# Tuning a minibinder against a bacterial cyclic nucleotide-binding domain

The binder covered a patch of strands and loops on its target, a bacterial cyclic nucleotide-binding domain-containing protein. This surface mixed nonpolar side chains with acidic, basic and uncharged polar ones, and the 66-residue minibinder faced it with two helices and a loop.

Target sequence: MLEETLKQIVPFDDKTLGKLTHLFEEVHLKKGTKFAEKGEYSRNIAFVRSGVLRAYYSSEKAEEYNKTFFTENNFVGAYSSLITQSPNLIDIDCLTDCRLLVATYRDVIALYDQYPQVERLARILAEQFFVRKEKREIELVTLEAKDRYVIFQKEHPELEQLIPQYHIASYLGVSPTQLSRIRAQR

Starting binder sequence: NEELERKLEKYSARIEELEEKIKRAKAKLERDGGDDDSDNYTLKQLQENLEDARKYKANVEKALAQ

The two are predicted to dock like this:
Amino acid sequence: MLEETLKQIVPFDDKTLGKLTHLFEEVHLKKGTKFAEKGEYSRNIAFVRSGVLRAYYSSEKAEEYNKTFFTENNFVGAYSSLITQSPNLIDIDCLTDCRLLVATYRDVIALYDQYPQVERLARILAEQFFVRKEKREIELVTLEAKDRYVIFQKEHPELEQLIPQYHIASYLGVSPTQLSRIRAQR
Amino acid sequence: NEELERKLEKYSARIEELEEKIKRAKAKLERDGGDDDSDNYTLKQLQENLEDARKYKANVEKALAQ
């Protein structure tokens, strides 16, 4: 749940937690719905109650490259666009039906001055995000796909049951045929 | 002023694009029964982006009038 996840990150007092969680409203998005669309501006962040989303890049040839998956208890947002106030560089869409808690990013920022624990939360999340992105960048250039698959299984133990294999293959930088071979060797 | 005129043209083209997208999003919402959460979410995002683009265009127009 949102409150439990937030408390694991920052020891919120009850008043601050209440102010922050009040900004989130439940939204149900069907499979295939875009939470954030490439070339548009984003205003929202979300917390995943259920379902799976991906962030992906589409080339001009309509080839899709999966960057990240978002699952239960993850935060979701086109953070680059939110911070720079520029068009989204990537799409974020639902790979399953999703139940999301959605807040306007500017409303969250508006709490910073009076509720500094919200700003502390934002800093910690940004630091965690930076570390995960750096680790993945290194993994992509230094590890073979079979080793990246082992990491994927540890990081997303439920995803193979929830989404088609070709999305996982895209995330690993391999073809679906190559993924089948890797899975057979494990 | 040349930079401002380029911005005005950019925002005008953006507004036209958003108006087209909103027209299609409204048609989809109607086809899906008028209360689909996904369609409403998509439409709301586009409408807010249009509001911003119109605001930015108005600011450029005001600057050019000075």

The target's strands supplied Val27, His28, Leu29, Asn44 and Val102, while its loops carried Lys30, Thr33, Phe35, Glu37, Glu40, Tyr41 and Arg43, among others. All structures and effects described here are a structural model's predictions, plausible but untested by experiment. Each step altered the current lead, meaning the best design up to that point.

## 1. Arg14→Lys + Glu48→Gln

Binder Arg14, on the first helix, formed a salt bridge with target Glu40. Binder Glu48, on the second, lay against target Arg43 and hydrogen-bonded to it through its own backbone.

Predicted binding was essentially unchanged, and the starting design stayed. The new residues preserved those contacts, which may explain the tie. Lys14 also bonded to the backbone of target Gly39, while binder Glu17 came near the like-charged target Glu40.

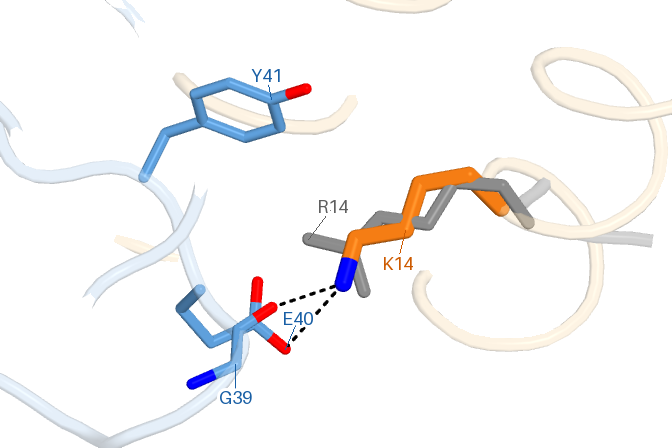
Arg14→Lys, with the old side chain in gray, the new one in orange, and target Gly39, Glu40 and Tyr41 in blue. The close-ups each come from a single predicted structure, whose polar contacts are dashed; the text counts only contacts that most of the models share.

## 2. Arg14→Gln + Tyr41→Phe + Tyr56→Phe

Binder Arg14 paired with target Glu40. On the second helix, binder Tyr41 rested on target Leu29 and Phe35 and hydrogen-bonded to Asn44 and the Phe35 backbone, whereas binder Tyr56 had no lasting contact.

The variant ranked about level and was set aside. Gln14 and Phe56 made no steady contact, and Phe41 packed against target Leu29, Phe35 and Val102. The extra nonpolar contact may have offset the lost polar ones.

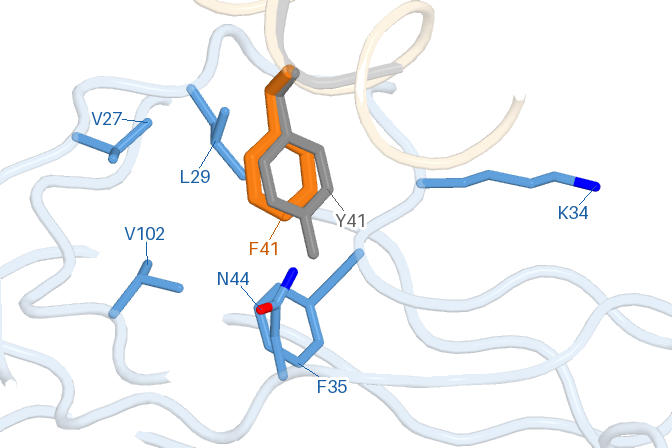
Binder Tyr41→Phe beside target Leu29, Phe35, Asn44 and Val102.

## 3. Leu46→Gln + Asn49→Gln + Asp52→Asn

Along the binder's second helix, Leu46 grazed target Glu40, and Asn49 hydrogen-bonded to target Glu40, Arg43 and the Tyr41 backbone. Binder Asp52 formed a salt bridge with target Arg43.

This design ranked far worse and could not be placed reliably on the target. Lengthening residue 49 or neutralizing residue 52 could have disrupted the polar network, but their effects could not be separated from that of Gln46.

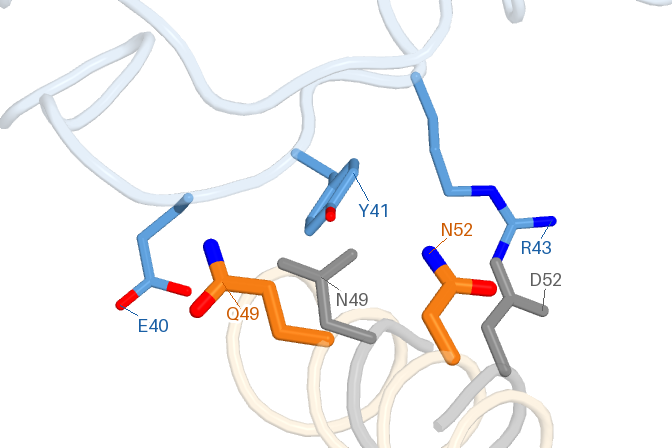
Asn49→Gln + Asp52→Asn near target Glu40, Tyr41 and Arg43.

## 4. Leu18→Ala + Asp36→Val + Asn49→Leu

In the binder, first-helix Leu18 brushed target Glu40, loop residue Asp36 paired with target Lys30, and Asn49 bonded to the target loop around Tyr41.

Predicted binding was greatly reduced, with no dependable bound arrangement. Valine and leucine side chains cannot form salt bridges or hydrogen bonds, so lost polar contacts were a plausible cause, though the smaller Ala18 may also have mattered.

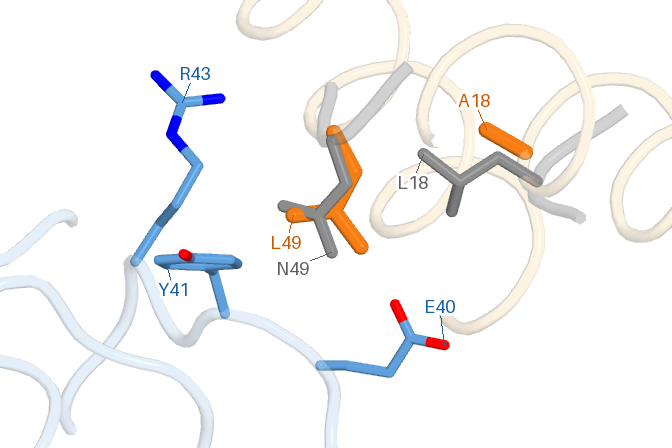
Asn49→Leu + Leu18→Ala with target Glu40, Tyr41 and Arg43.

## 5. Gln45→Asn + Tyr56→Phe

Gln45, on the binder's second helix, hydrogen-bonded to target Asn44, while binder Tyr56 had no stable partner.

The modelled interaction hardly changed, and neither substitution was kept. The shorter amide still reached target Asn44 and Phe56 remained unengaged, consistent with a neutral exchange. Binder Asp37 gained a hydrogen bond to the backbone of target His28 without evident benefit.

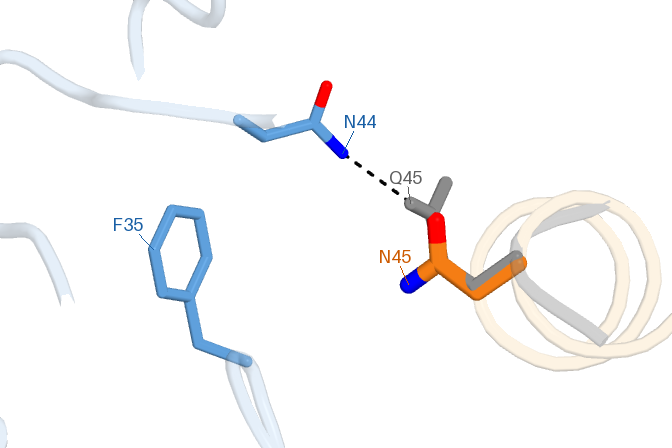
Gln45→Asn next to target Phe35 and Asn44.

## 6. Asp37→Gly + Ser38→His

Early in the binder's second helix, Asp37 lightly touched target His28 and Leu29. Its neighbour Ser38 nestled against target Thr33, hydrogen-bonding to it and to the Lys30 backbone.

Predicted affinity decreased sharply, and the binder had no convincing placement. Histidine was perhaps too bulky for the serine's niche, and glycine may have loosened the helix.

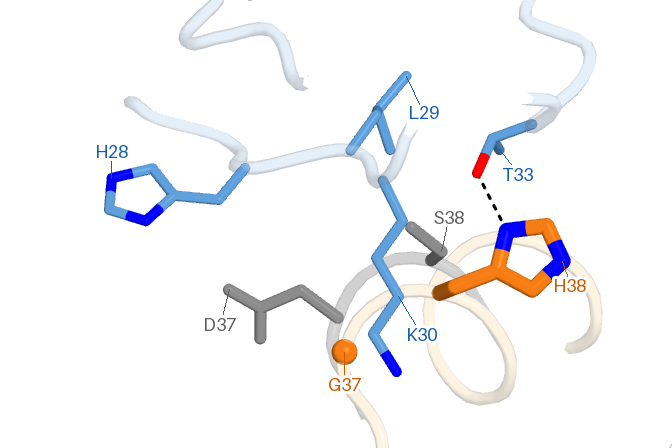
Ser38→His + Asp37→Gly alongside target His28, Leu29, Lys30 and Thr33.

## 7. Asn49→Ser

Binder Asn49 hydrogen-bonded to target Glu40, Arg43 and the Tyr41 backbone.

The serine variant ranked worse and was dropped. Ser49 only skimmed target Tyr41 and Arg43, and binder Glu48 lost its backbone bond to Arg43. In this setting, serine was probably too short to reach the asparagine's partners.

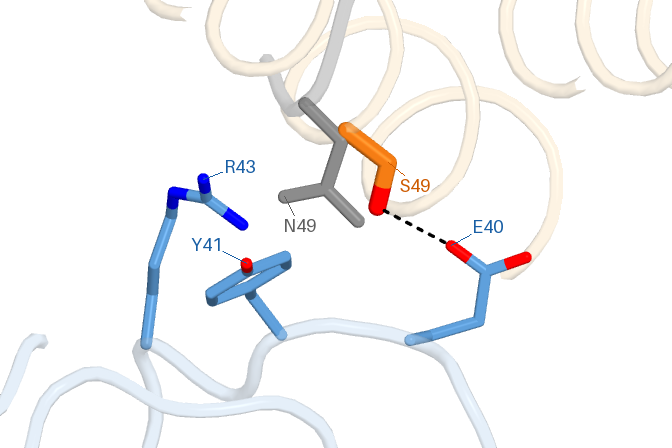
Asn49→Ser facing target Glu40, Tyr41 and Arg43.

## 8. Leu18→Phe + Gln45→Asn

Binder Leu18 made only glancing contact with target Glu40, and binder Gln45 bonded to target Asn44.

The pair improved predicted binding, and this design became the current lead. Binder Phe18 and Asn49 now packed against target Glu40, and binder Tyr56 against target Tyr41, while Asn45 made only faint contacts. Binder Arg14 bonded to the target Gly39 backbone, but it and Lys21 lost their salt bridges to target Glu40. Binder Glu48 also lost its backbone bond to target Arg43. Since Asn45 had brought no gain in step 5, closer packing from the larger Phe18 seemed the likelier cause, though it was never tested alone.

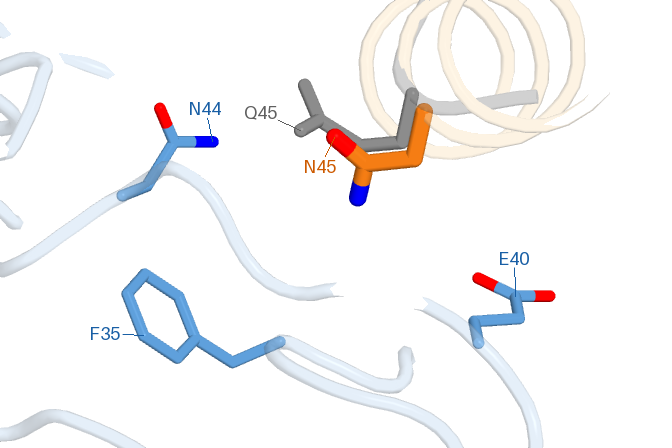
Gln45→Asn with target Phe35, Glu40 and Asn44.

## 9. Phe18→Tyr + Asn45→His + Asp52→Glu

Binder Phe18 leaned on target Glu40, Asn45 sat loosely by target Phe35, Glu40 and Asn44, and Asp52 paired with target Arg43.

The modelled interaction became much weaker. Yet Tyr18 hydrogen-bonded to target Glu40, His45 bonded to the target Tyr41 backbone, and Glu52 kept the salt bridge. Among other shifts, binder Lys21 switched from target Glu37 to Glu40, and binder Asn49 stopped packing against Glu40. The contacts did not readily explain so large a drop.

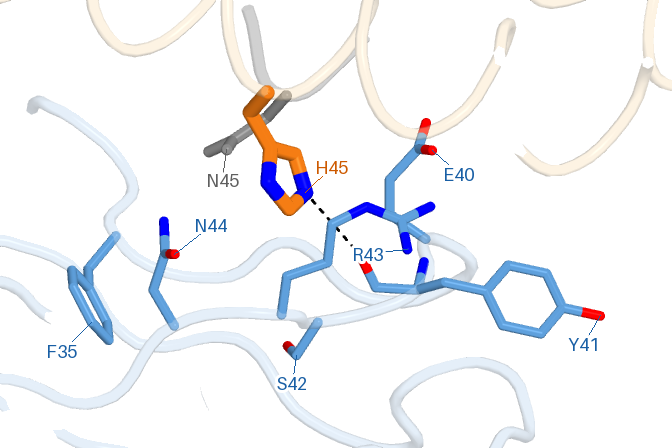
Asn45→His among target Phe35, Glu40, Tyr41, Arg43 and Asn44.

## 10. Tyr41→Leu + Asp52→Asn

Binder Tyr41 covered target Leu29 and Phe35, bonding to Asn44 and the Phe35 backbone. Binder Asp52 balanced the charge of target Arg43.

This combination ranked far below the current lead. Leu41 retained the packing without the hydrogen bonds, and Asn52 merely brushed target Tyr41. New contacts from binder Lys21 to target Glu40 and binder Asp37 to target Val27 did not compensate. Step 2 had tolerated losing the tyrosine hydroxyl, so the missing ring or salt bridge was more likely responsible.

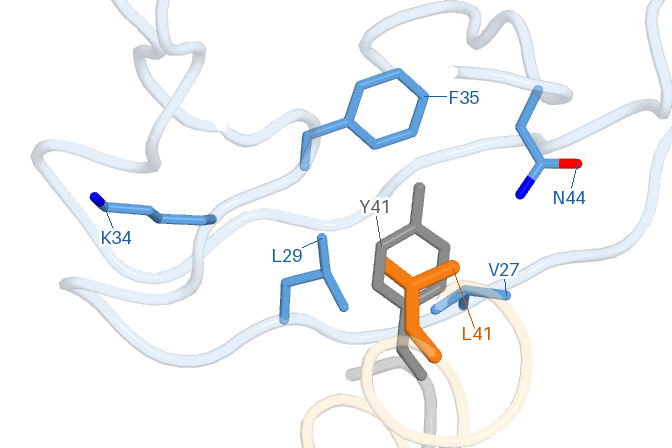
Binder Tyr41→Leu against target Val27, Leu29, Phe35 and Asn44.

## 11. Arg14→His + Asp37→Trp

Binder Arg14 bonded to the backbone of target Gly39, and binder Asp37 rested on target His28.

Predicted binding was reduced. Trp37 spread over target Val27 and His28, and binder Lys28 no longer sat near the like-charged target Lys30, but His14 scarcely reached target Tyr41 and Pro87. The lost hydrogen bond may have outweighed those gains.

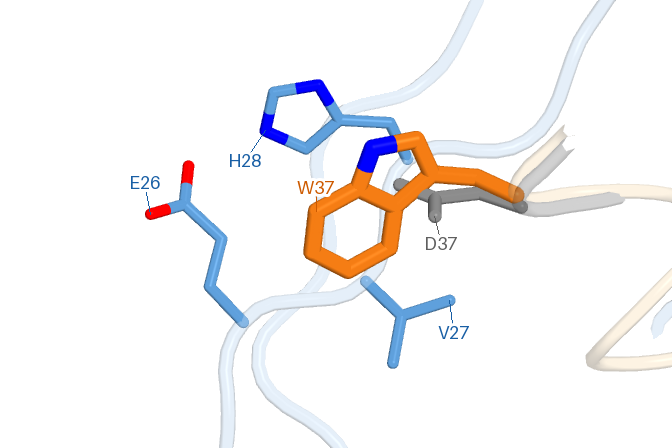
Asp37→Trp beside target Glu26, Val27 and His28.

## 12. Asn49→Ser

In the current lead, binder Asn49 packed against target Glu40 and Tyr41 and bonded to the latter's backbone.

Predicted affinity increased, and the serine was carried forward. It kept the Glu40 packing and the backbone bond. Binder Asn45 gained a bond to the target Phe35 backbone, binder Arg14 moved from target Gly39 to Tyr41, and binder Glu51 replaced Glu48 in a salt bridge with target Arg43.

The same substitution had ranked worse in step 7. With Phe18 and Asn45 present, a smaller residue may have let the helix settle more snugly, a reminder that a substitution's value depends on its neighbours.

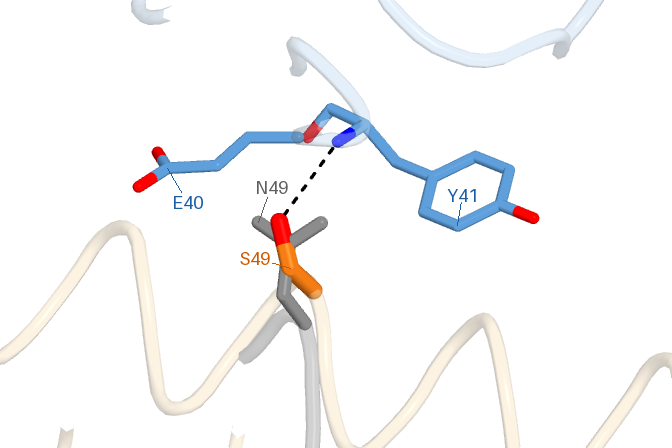
Asn49→Ser next to target Glu40 and Tyr41.

## 13. Lys21→Asn + Asp52→Trp

Lys21, on the binder's first helix, formed a salt bridge with target Glu37. Binder Asp52 paired with target Arg43 and lay against target Tyr41.

The modelled interaction weakened. Trp52 still touched target Tyr41, but Asn21 had no steady partner, and binder Glu51 also lost its bridge to target Arg43. Aromatic packing apparently could not replace the lost charge pairing.

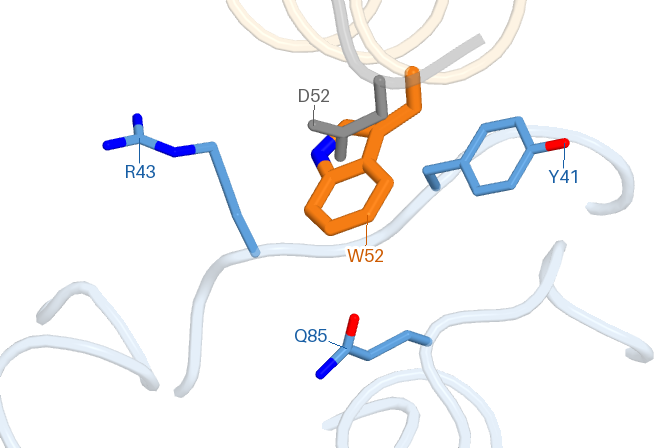
Asp52→Trp near target Tyr41, Arg43 and Gln85.

## 14. Ser38→Ala + Asn45→Asp

Binder Ser38 hydrogen-bonded to target Thr33 and the Lys30 backbone, and binder Asn45 to target Asn44 and the Phe35 backbone.

These changes were expected to reduce affinity severely, and no trustworthy complex emerged. Alanine lacks serine's hydroxyl, and charged aspartate cannot donate a side-chain hydrogen bond as asparagine does. Either loss could have unseated the helix.

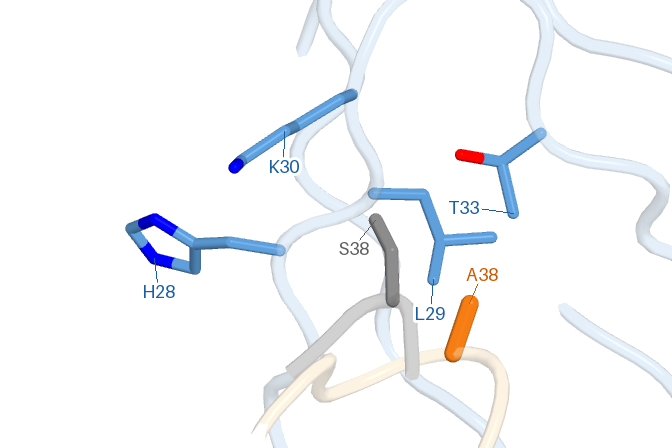
Ser38→Ala with target His28, Leu29, Lys30 and Thr33.

## 15. Tyr41→Phe

Binder Tyr41 still lay on target Leu29 and Phe35, with hydrogen bonds to Asn44 and the Phe35 backbone.

Removing its hydroxyl left predicted binding about the same, so the current lead stood. Phe41 packed against target Leu29, Phe35 and Val102. Tested alone, the exchange suggested that the hydroxyl's bonds were dispensable when a ring occupied this site.

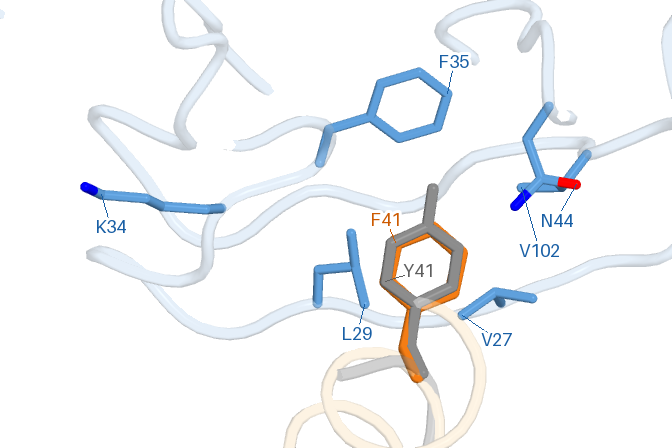
Binder Tyr41→Phe among target Leu29, Phe35, Asn44 and Val102.

## 16. Asp36→Tyr + Ser49→Ile + Glu51→Arg

Binder Asp36 and Glu51 paired with target Lys30 and Arg43, respectively. Binder Ser49 touched target Glu40 and bonded to the target Tyr41 backbone.

The design ranked far worse, and its position on the target was uncertain. Possible causes included the lost charge at 36, a bulky nonpolar residue at 49, and repulsion between the new arginine and target Arg43.

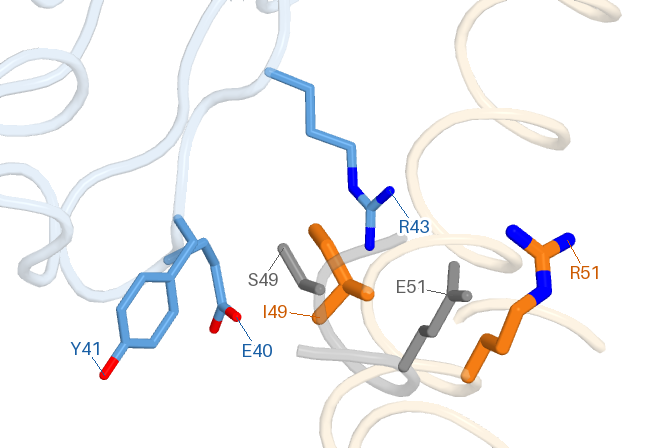
Ser49→Ile + Glu51→Arg facing target Glu40, Tyr41 and Arg43.

## 17. Tyr56→Phe

Binder Tyr56 rested against target Tyr41.

Predicted affinity held roughly steady, and tyrosine was retained. Phe56 made the same contact, suggesting that the ring supplied the packing and the hydroxyl added little.

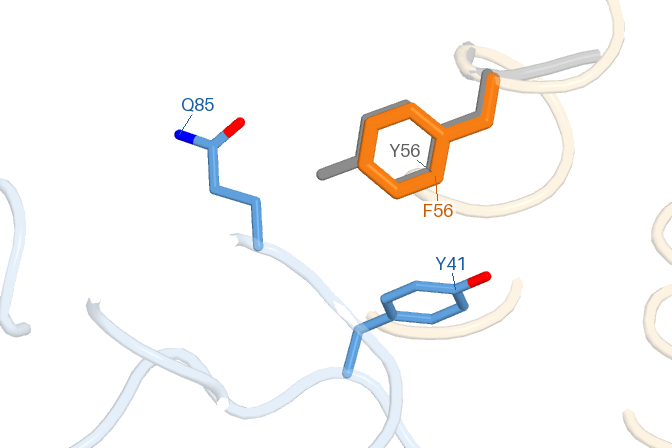
Tyr56→Phe beside target Tyr41 and Gln85.

## 18. Arg14→Gln + Tyr41→Phe + Glu48→Gly

Binder Arg14 hydrogen-bonded to target Tyr41, and binder Glu48 leaned on target Arg43. The binder's own Tyr41 contacted target Leu29, Phe35 and Asn44.

The modelled interaction grew stronger, and all three substitutions were kept. Gln14 both bonded to and packed against target Tyr41, unlike in step 2. Phe41 traded its hydrogen bonds for packing with target Val102, and Gly48 hardly met target Arg43. Phe41 alone had been neutral, so the gain probably involved Gln14, Gly48 or the combination.

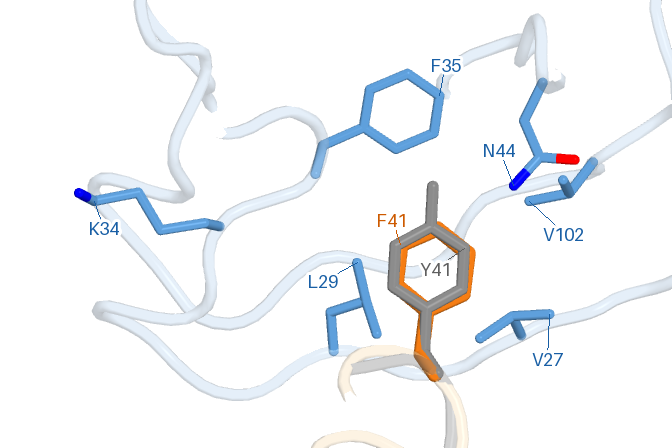
Binder Tyr41→Phe with target Val27, Leu29, Phe35, Asn44 and Val102.

## What this target wants from a binder

The best design came from step 18 and ranked far better than the start. It carried Arg14→Gln + Leu18→Phe + Tyr41→Phe + Gln45→Asn + Glu48→Gly + Asn49→Ser.

Final binder sequence: NEELERKLEKYSAQIEEFEEKIKRAKAKLERDGGDDDSDNFTLKNLQGSLEDARKYKANVEKALAQ

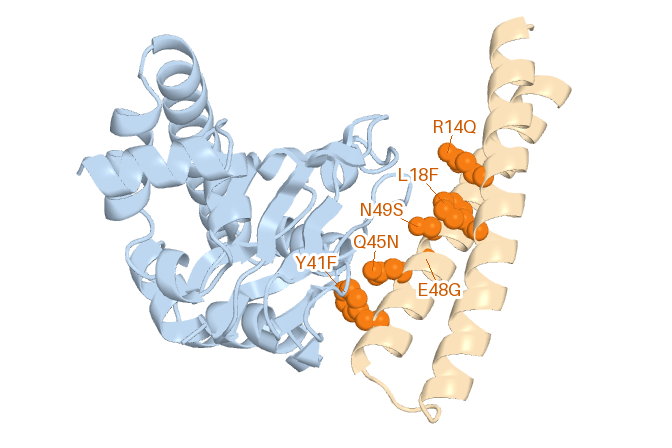
The final complex, with the target in pale blue, the binder in pale orange, and side chains that differ from the start as orange spheres.

The predictions favored aromatic rings at binder position 41, over target Leu29 and Phe35, and at 56, against target Tyr41. Phenylalanine and tyrosine served about equally at each. Binder Phe18, Gln14 and Leu46 completed the packing around target Glu40 and Tyr41.

Short polar side chains suited the target's exposed backbone: binder Ser38 at target Lys30, Asn45 at target Phe35, and Ser49 at target Tyr41, the last only once Phe18 and Asn45 were present. Acidic residues matched its positive charges, with binder Asp36 opposite target Lys30, and binder Glu51 and Asp52 opposite target Arg43.

The predictions disfavored designs that replaced binder Ser38 or Asp52, removed the negative charge at 36 or 51, or put glutamine, leucine or isoleucine at 49. Those warnings all came from combined substitutions, so each residue's share remained uncertain.